Q: A proline sits between an isoleucine and a serine in a lysine-flanked loop of the target, a chemokine interleukin-8-like domain-containing protein from Salmoninae. A nanobody binder reaches it with CDR1 and CDR3.

The target sequence: MKCVIKCYSFCLLFLTAFLMHRRQRCLCLKTRDRVNSSNIVQSTVHQRSAMCDHVEIVVKLKIPSKHICLNPDSKMGRRIQTKWNLKN

The starting nanobody: QVQLQESGGGLVQAGGSLRLSCAASGRTFSIDTMGWFRQAPGKEREFVATINLRDGDTYYTDSVKGRFTISRDNAKNTVYLQMNSLKPDDTAVYYCAAHDDSDDDYDDGEFPLYWGQGTQVTVSS

Folding the sequences together gives this model.
């Protein structure tokens, strides 16, 4: 058995980090810093939660007709968050 | 490459109807969105309507809601714009546009679009 008892705590830490990473259910794989604001139909801000450990900003576009993610730390992302927080 | 060809434009009296068609050819299998823009003389090109080719979701600019309907015929690789209750203000060159999902680049740029050559719609009073 290659993982001896004295290495057990390190193997457990690695396994728990792997399992915690697998439990992340974030919506966004990639983000953009900005899009043309006239192309945005709707914005949604997902706060940090047990599902995802960072803020996510999802916008629906006119064209392409789909959802994309904005960087919450960008100028546009911070502006959207401010508006979202005032409304909710 | 993707080529777009519009058709169905013409002269119509106010209150009338017209159906525009846009046929896509070439490498169309990764096209995820098609839509319509229009440009009146002396104005910037403006958005009219889009349709998501995967789920059929649509979006319209406010001035055409309830009067225009965008639809797709999957068998013909064609989208349509049914324009009802036409007004003189709808007079413009109508352009078909398409987005190729394979060209998505998450660098900070605009979404590139393929464009048709345009079809004239003239609504007389």
């Amino acid at each position: 058995m290659k993982c001896v008892i004295k290495c057990y705590s390190f193997c457990l830490l690695f396994l728990t980090a792997f399992l915690m990473h697998r439990r992340q259910r974030c919506l966004c794989l990639k983000t953009r810093d900005r899009v043309n604001s006239s192309n945005i139909v709707q914005s949604t801000v997902h706060q940090r939660s047990a599902m995802c450990d960072h803020v996510e900003i999802v916008v629906k576009l006119k064209i392409p007709s789909k959802h994309i993610c904005l960087n919450p730390d960008s100028k546009m992302g911070r502006r959207i968050q401010t508006k979202w927080n005032l409304k909710n | 490459q993707v080529q777009l060809q519009e058709s169905g434009g013409g002269l119509v009296q106010a209150g009338g109807s017209l159906r525009l068609s846009c046929a896509a050819s070439g490498r169309t299998f990764s096209i995820d969105t098609m839509g319509w823009f229009r440009q009146a003389p002396g104005k910037e090109r403006e958005f009219v309507a889009t349709i998501n080719l995967r789920d059929g979701d649509t979006y319209y600019t406010d001035s055409v809601k309830g009067r225009f309907t965008i639809s797709r015929d999957n068998a013909k690789n064609t989208v349509y714009l049914q324009m009802n209750s036409l007004k003189p203000d709808d007079t413009a060159v109508y352009y078909c546009a398409a987005h190729d999902d394979s060209d998505d680049d998450y660098d900070d740029g605009e979404f590139p679009l393929y464009w048709g050559q345009g079809t004239q719609v003239t609504v007389s009073s």

What kind of evidence describes this pair?

A: Every structure and outcome here is a computed prediction, with no laboratory measurement behind it. Numbering is sequential along each chain, not an antibody scheme. Edited residues belong to the binder, and the residues they touch belong to the target. Each candidate is compared with the baseline, the best design so far.

Q: T50 in CDR2 hydrogen-bonds to the K62 backbone and rests against I63, while D104 in CDR3 forms a salt bridge with K66. What do T50Q and D104A do?

A: They are predicted to be tolerated, without gain, so the baseline stays. Q50 hydrogen-bonds to S65 instead, and A104 has no steady partner. The binder's D32 and D101 also pair with K66, which may make a third acid dispensable.

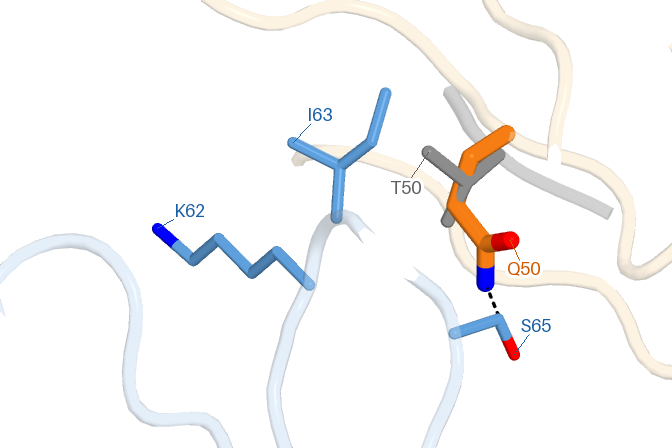
T50Q near K62, I63 and S65, with the old side chain gray, the new one orange and target residues blue. Only one of the repeated predictions is pictured each time, with dashes for its possible hydrogen bonds; the text counts only contacts that most of the models share.

Q: T33 in CDR1 lies against I63, P64 and S65, bonding to the S65 backbone. G109 in CDR3 bonds through its backbone to R32. What about T33N with G109N?

A: The pair is predicted to weaken binding greatly, leaving no reliable pose. Both spots may be short of room, but the edits cannot be separated.

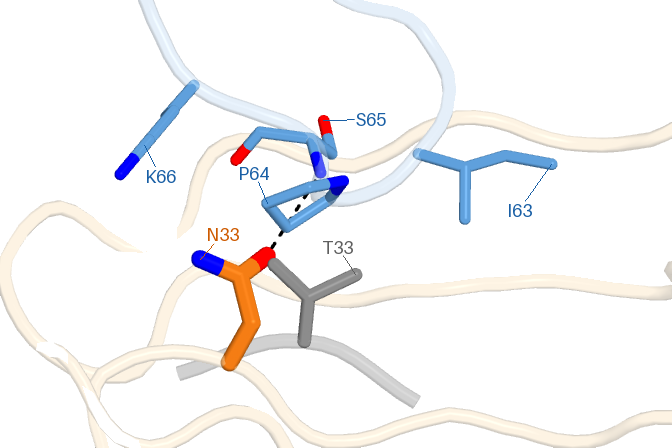
T33N beside the target's I63, P64, S65 and K66.

Q: The binder's D32 pairs with K66, and D57 in CDR2 with K60. How do D32T and D57E fare?

A: Predicted binding is essentially unchanged, as is the baseline. E57 keeps its salt bridge despite the extra length. T32 loses its own, perhaps covered by the other acids around K66.

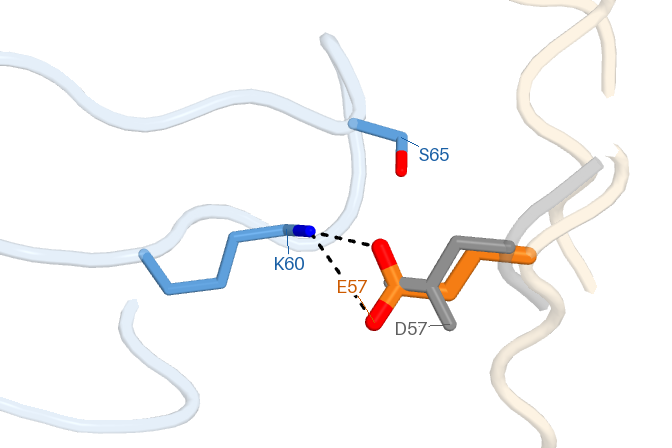
D57E beside the target's K60 and S65.

Q: T50 meets K62 and I63, Y59 lies on V41 and K62, and H99 touches P64. What follows from T50W, Y59L and H99K?

A: The modelled interface deteriorates sharply, and no dependable pose emerges. Tryptophan may crowd the loop, or lysine may be repelled by this basic surface.

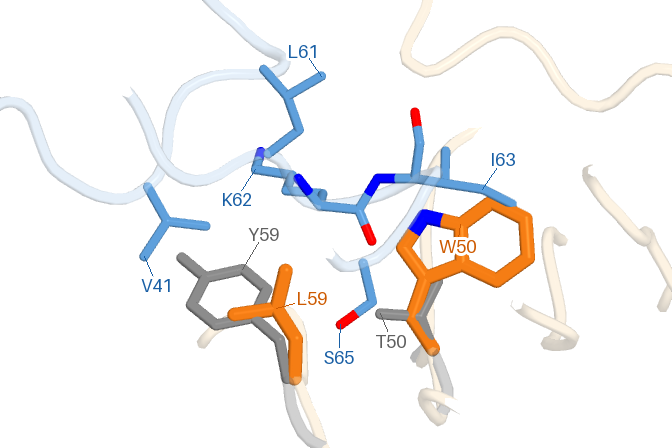
Y59L and T50W overlaid on the baseline pose, near V41, K62 and I63.

Q: Suppose T50Q, at the contact with K62 and I63, comes with L113G in CDR3, where leucine leans on I63?

A: This is a far poorer predicted binder, with no trustworthy pose. Since T50Q was tolerated earlier, suspicion falls on glycine, which removes a hydrophobic side chain and may loosen CDR3.

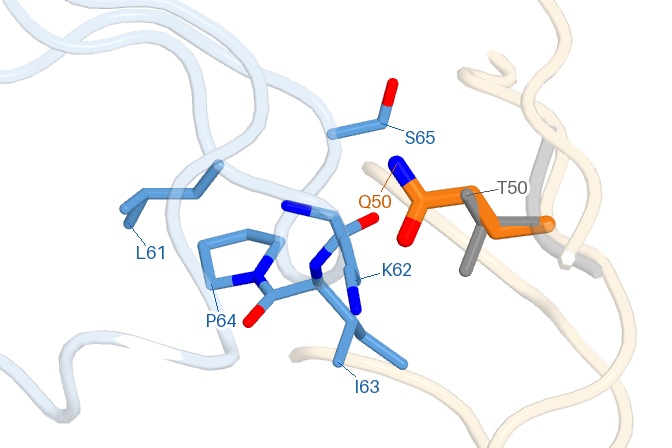
T50Q overlaid on the baseline pose, near K62, I63 and S65.

Q: D57 pairs with K60, D108 bonds to the backbone of the target's D33 despite their like charges, and L113 touches I63. What of D57Y, D108Q and L113R?

A: Together they are computed to be very unfavorable, and the pose becomes uncertain. Trading away two acids and adding an arginine plausibly suits a basic site badly.

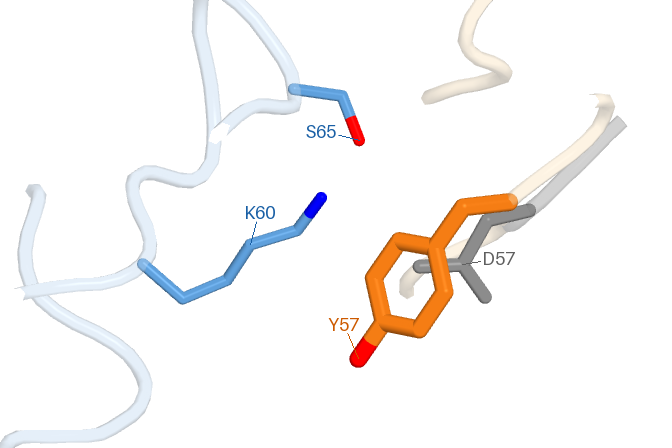
D57Y beside the target's K60 and S65.

Q: Y59 lies on V41 and K62, and D107 in CDR3 only grazes R32. What happens with Y59H and D107S?

A: The pair is predicted to strengthen binding and becomes the baseline. H59 keeps both contacts, while S107 gains a backbone hydrogen bond to R32. Serine may let the loop settle differently, though neither edit is tested alone.

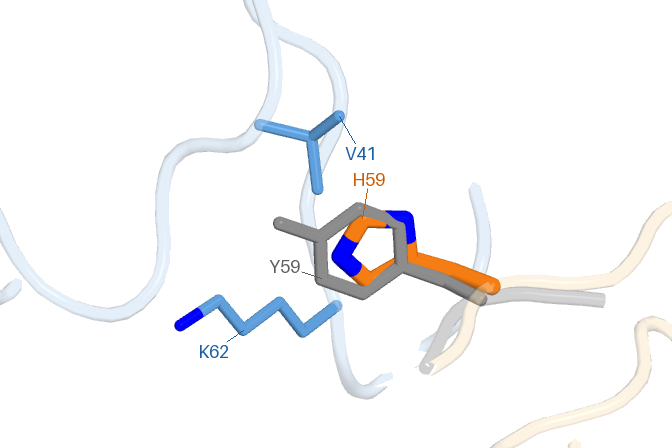
Y59H beside the target's V41 and K62.

Q: T33 touches I63 through S65, E110 brushes N36, and F111 in CDR3 sits among R32, V35, L61 and P64. How about T33N, E110D and F111L?

A: They are predicted to be highly damaging. N33 loses I63, L111 loses V35, and D110 still only brushes N36. Leucine probably fills the hydrophobic patch less fully than the ring, though the other edits may contribute.

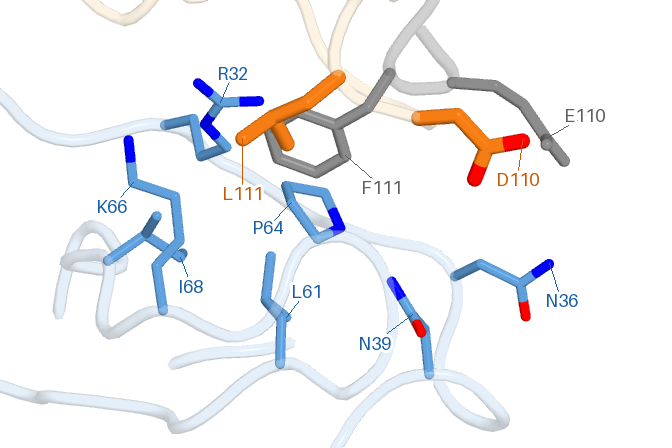
F111L and E110D near R32, N36, L61 and P64.

Q: The binder's D32 pairs with K66, T33 bonds to the S65 backbone, and H59 rests on V41 and K62. What do D32Q, T33A and H59D give?

A: A poorer predicted binder. The pose shifts: Q32 and A33 touch only P64, and D59 has no steady contact. CDR2 also loses bonds to K60, K62 and S65, which new CDR3 backbone bonds apparently cannot offset.

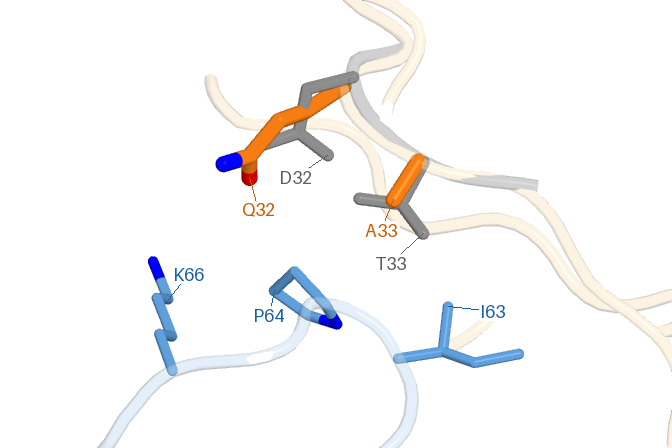
T33A and D32Q near I63, P64 and K66, with the old binder overlaid on the new pose.

Q: The binder's D32 and D101 both form salt bridges with K66. What is the effect of D32K with D101P?

A: Predicted binding weakens severely, with no credible pose. Two acids vanish and a lysine arrives, so repulsion from K66 is a likely cause. Proline may also distort CDR3.

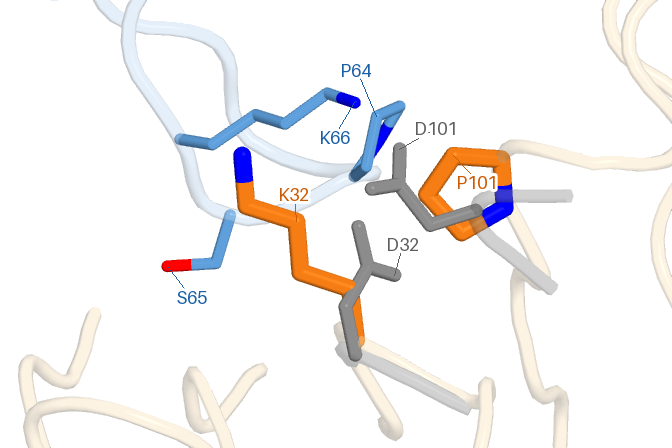
D32K and D101P overlaid on the baseline pose, near P64, S65 and K66.

Q: In CDR3, Y106 lies against K30, and P112 has no steady partner. How do Y106V and P112K turn out?

A: The modelled interface improves, and both are carried forward. V106 touches R32, while K112 makes no lasting contact. The binder's D104 and D108 gain backbone bonds to R32 and R34, and F111 trades R32 for I68, although D32 loses its salt bridge. The benefit may come from reshaping CDR3.

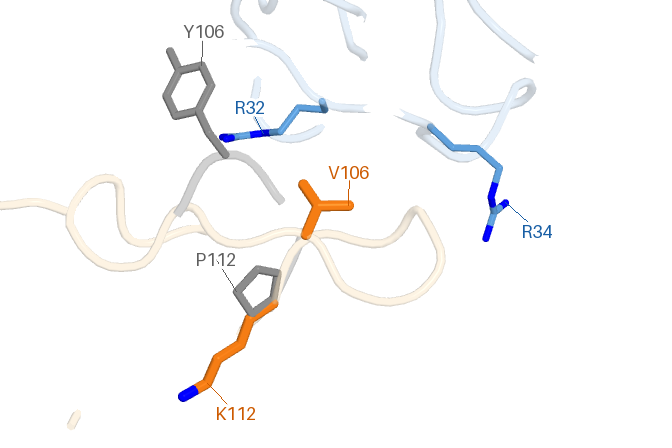
Y106V and P112K near R32 and R34, with the old binder overlaid on the new pose.

Q: T33 touches I63 through S65, R54 in CDR2 has no regular contact, and V106 rests on R32. What about T33S, R54F and V106R?

A: They are predicted to be advantageous, and this candidate becomes the baseline. S33 gives up I63 but keeps the S65 backbone bond, and the binder's D32 regains K66. F54 finds no steady partner and R106 merely skims R32, so the contacts do not clearly explain the gain.

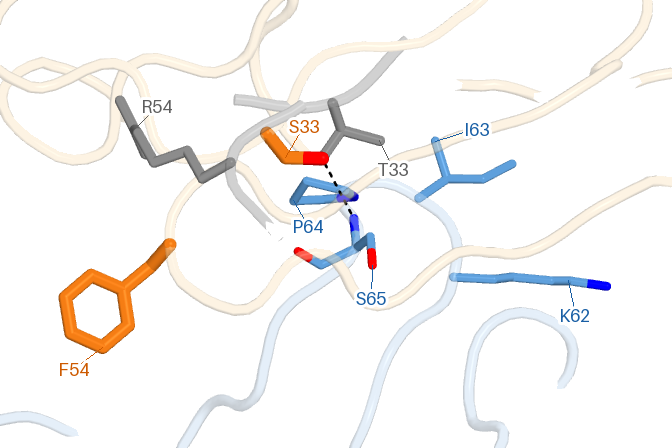
T33S and R54F, shown with the target's K62 through S65.

Q: D57 now bonds to K60 and S65, R106 skims R32, and F111 touches R32, V35, L61, P64 and I68. What comes of D57E, R106K and F111L?

A: The set is computed to be strongly unfavorable, with no well-defined pose. D57E was tolerated before and R106K keeps the charge, making the lost ring the likeliest cause.

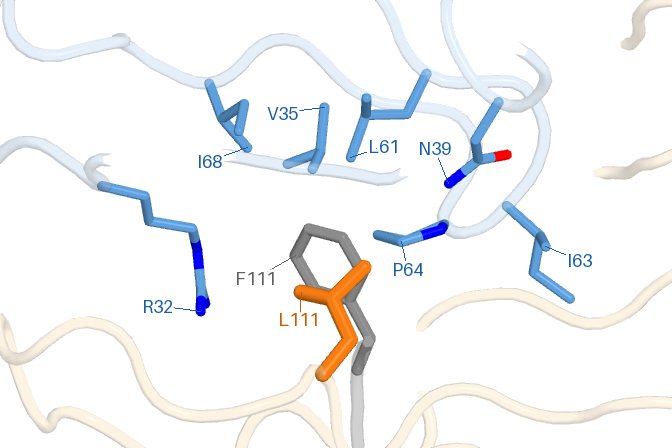
F111L among R32, V35, L61, P64 and I68.

Q: E110 now hydrogen-bonds to R32 and N36, next to F111 on its hydrophobic patch. What do E110D and F111P do?

A: The modelled interface deteriorates markedly. D110 touches N36 and N39 but loses R32, and P111 misses V35 and I68. Proline seems too small to span the patch, although the shorter acid may matter too.

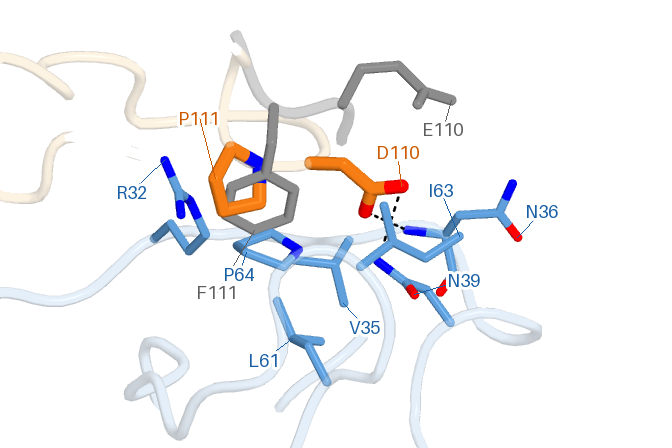
F111P and E110D near R32, V35, N36 and L61.

Q: With the same contacts in play, what about E110I and F111Q?

A: They are predicted to weaken binding drastically, and no pose is convincing. Isoleucine cannot make a side-chain hydrogen bond to N36, and glutamine is probably too polar for the patch.

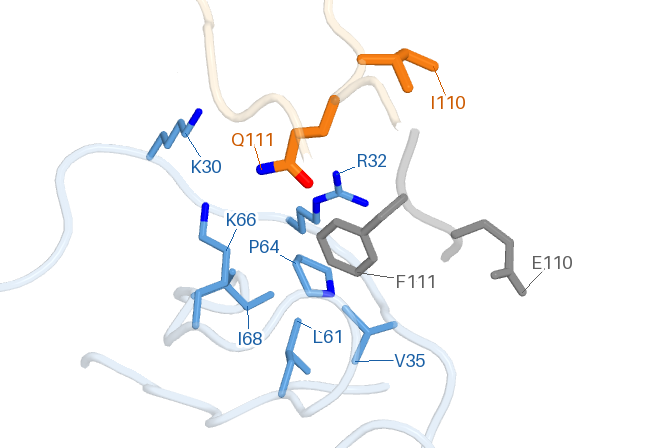
F111Q and E110I overlaid on the baseline pose, near R32, V35, L61 and I68.

Q: D57 holds K60 and S65, and F111 reaches from R32 across to I68. How do D57R and F111Y fare?

A: This is a much poorer predicted binder. R57 loses the salt bridge, only brushing S65 and H67. Y111 hydrogen-bonds to R32 but leaves V35 and I68. Either the reversed charge or the added hydroxyl could be responsible.

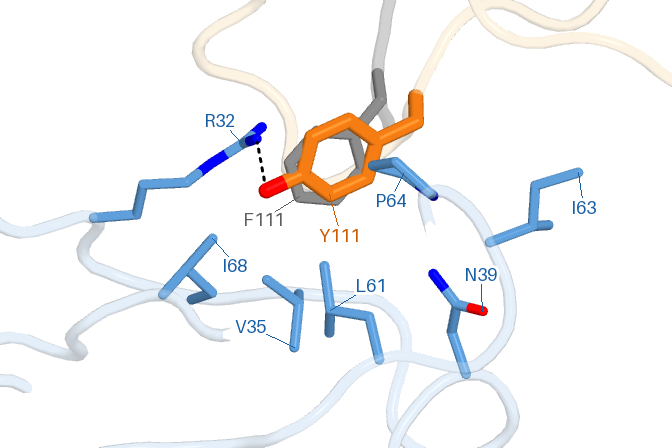
F111Y among R32, V35, L61, P64 and I68.

Q: H59 touches K62 and bonds to S65, G109 shares a backbone bond with N36, and F111 covers its patch. What follows from H59Y, G109N and F111Y?

A: They are predicted to be very damaging. Y59 touches V41 and K62 but loses S65, while N109 keeps the backbone bond and adds R34 and V35. Y111 again bonds to R32 and loses V35 and I68, suggesting that its hydroxyl pulls the ring out of place.

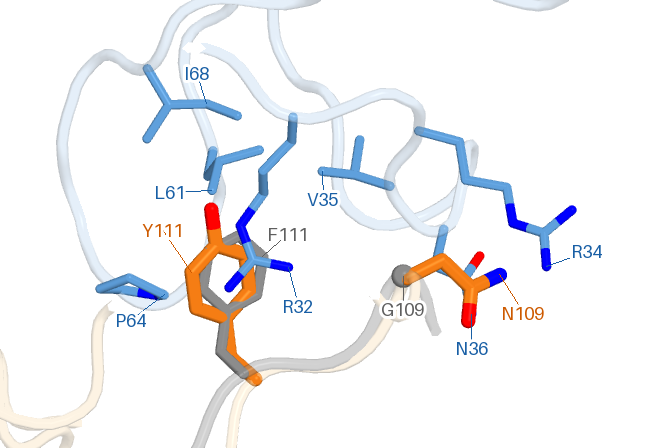
F111Y and G109N near R32, R34, V35 and N36.

Q: T50 bonds to the K62 backbone and touches I63, and D104 now forms a salt bridge with R32. What about T50N and D104Y?

A: The pair is computed to be deeply unfavorable, with no reliable pose. Both positions tolerated edits earlier, so these particular side chains may fit badly, or D104 may matter more with its new partner.

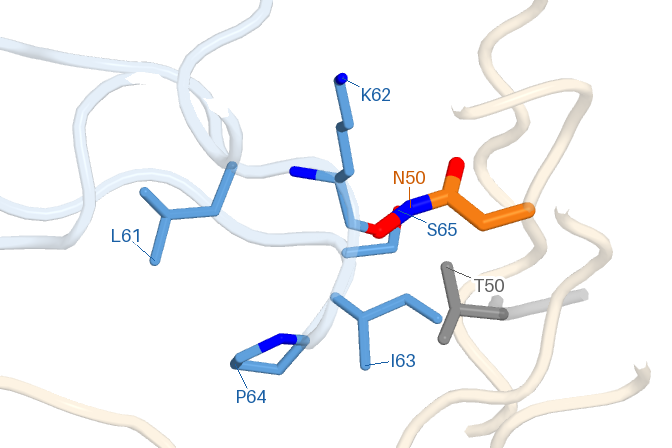
T50N beside the target's L61 through S65.

Q: Which design is best overall?

A: The baseline carrying T33S, R54F, Y59H, Y106R, D107S and P112K. It is a far better predicted binder than the start, with a confidently modelled interface.

Its sequence: QVQLQESGGGLVQAGGSLRLSCAASGRTFSIDSMGWFRQAPGKEREFVATINLFDGDTHYTDSVKGRFTISRDNAKNTVYLQMNSLKPDDTAVYYCAAHDDSDDDRSDGEFKLYWGQGTQVTVSS

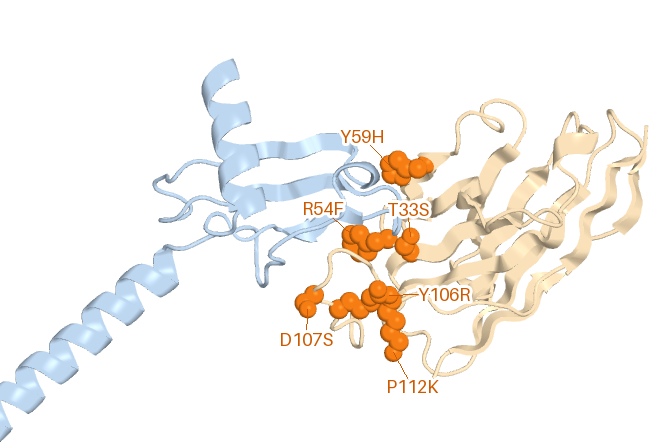
The whole final complex, target pale blue and binder pale orange, with side chains that differ from the start as orange spheres.

Q: What does this target want from a binder?

A: The predictions favor phenylalanine at binder position 111, spanning the target's V35, L61, P64 and I68. Every candidate replacing it is a far poorer predicted binder, though each carries other edits. The binder's framework residues F37 and F47 add hydrophobic cover for I63.

Along the target's K62 to S65 loop, they favor compact hydrogen-bonding side chains: serine at binder position 33, threonine at 50, asparagine at 52 and histidine at 59. Around it, acids at binder positions 32, 57, 101 and 104 meet the target's K66, K60, K30 and R32. The binder's D108, G109 and E110 add backbone bonds to the target's R32, R34 and N36.

The predictions argue against reversing the charge of those acids, putting a very bulky residue at 50, or placing glycine or arginine at 113. Added positive charge appears acceptable where it makes little contact, as at 106 and 112.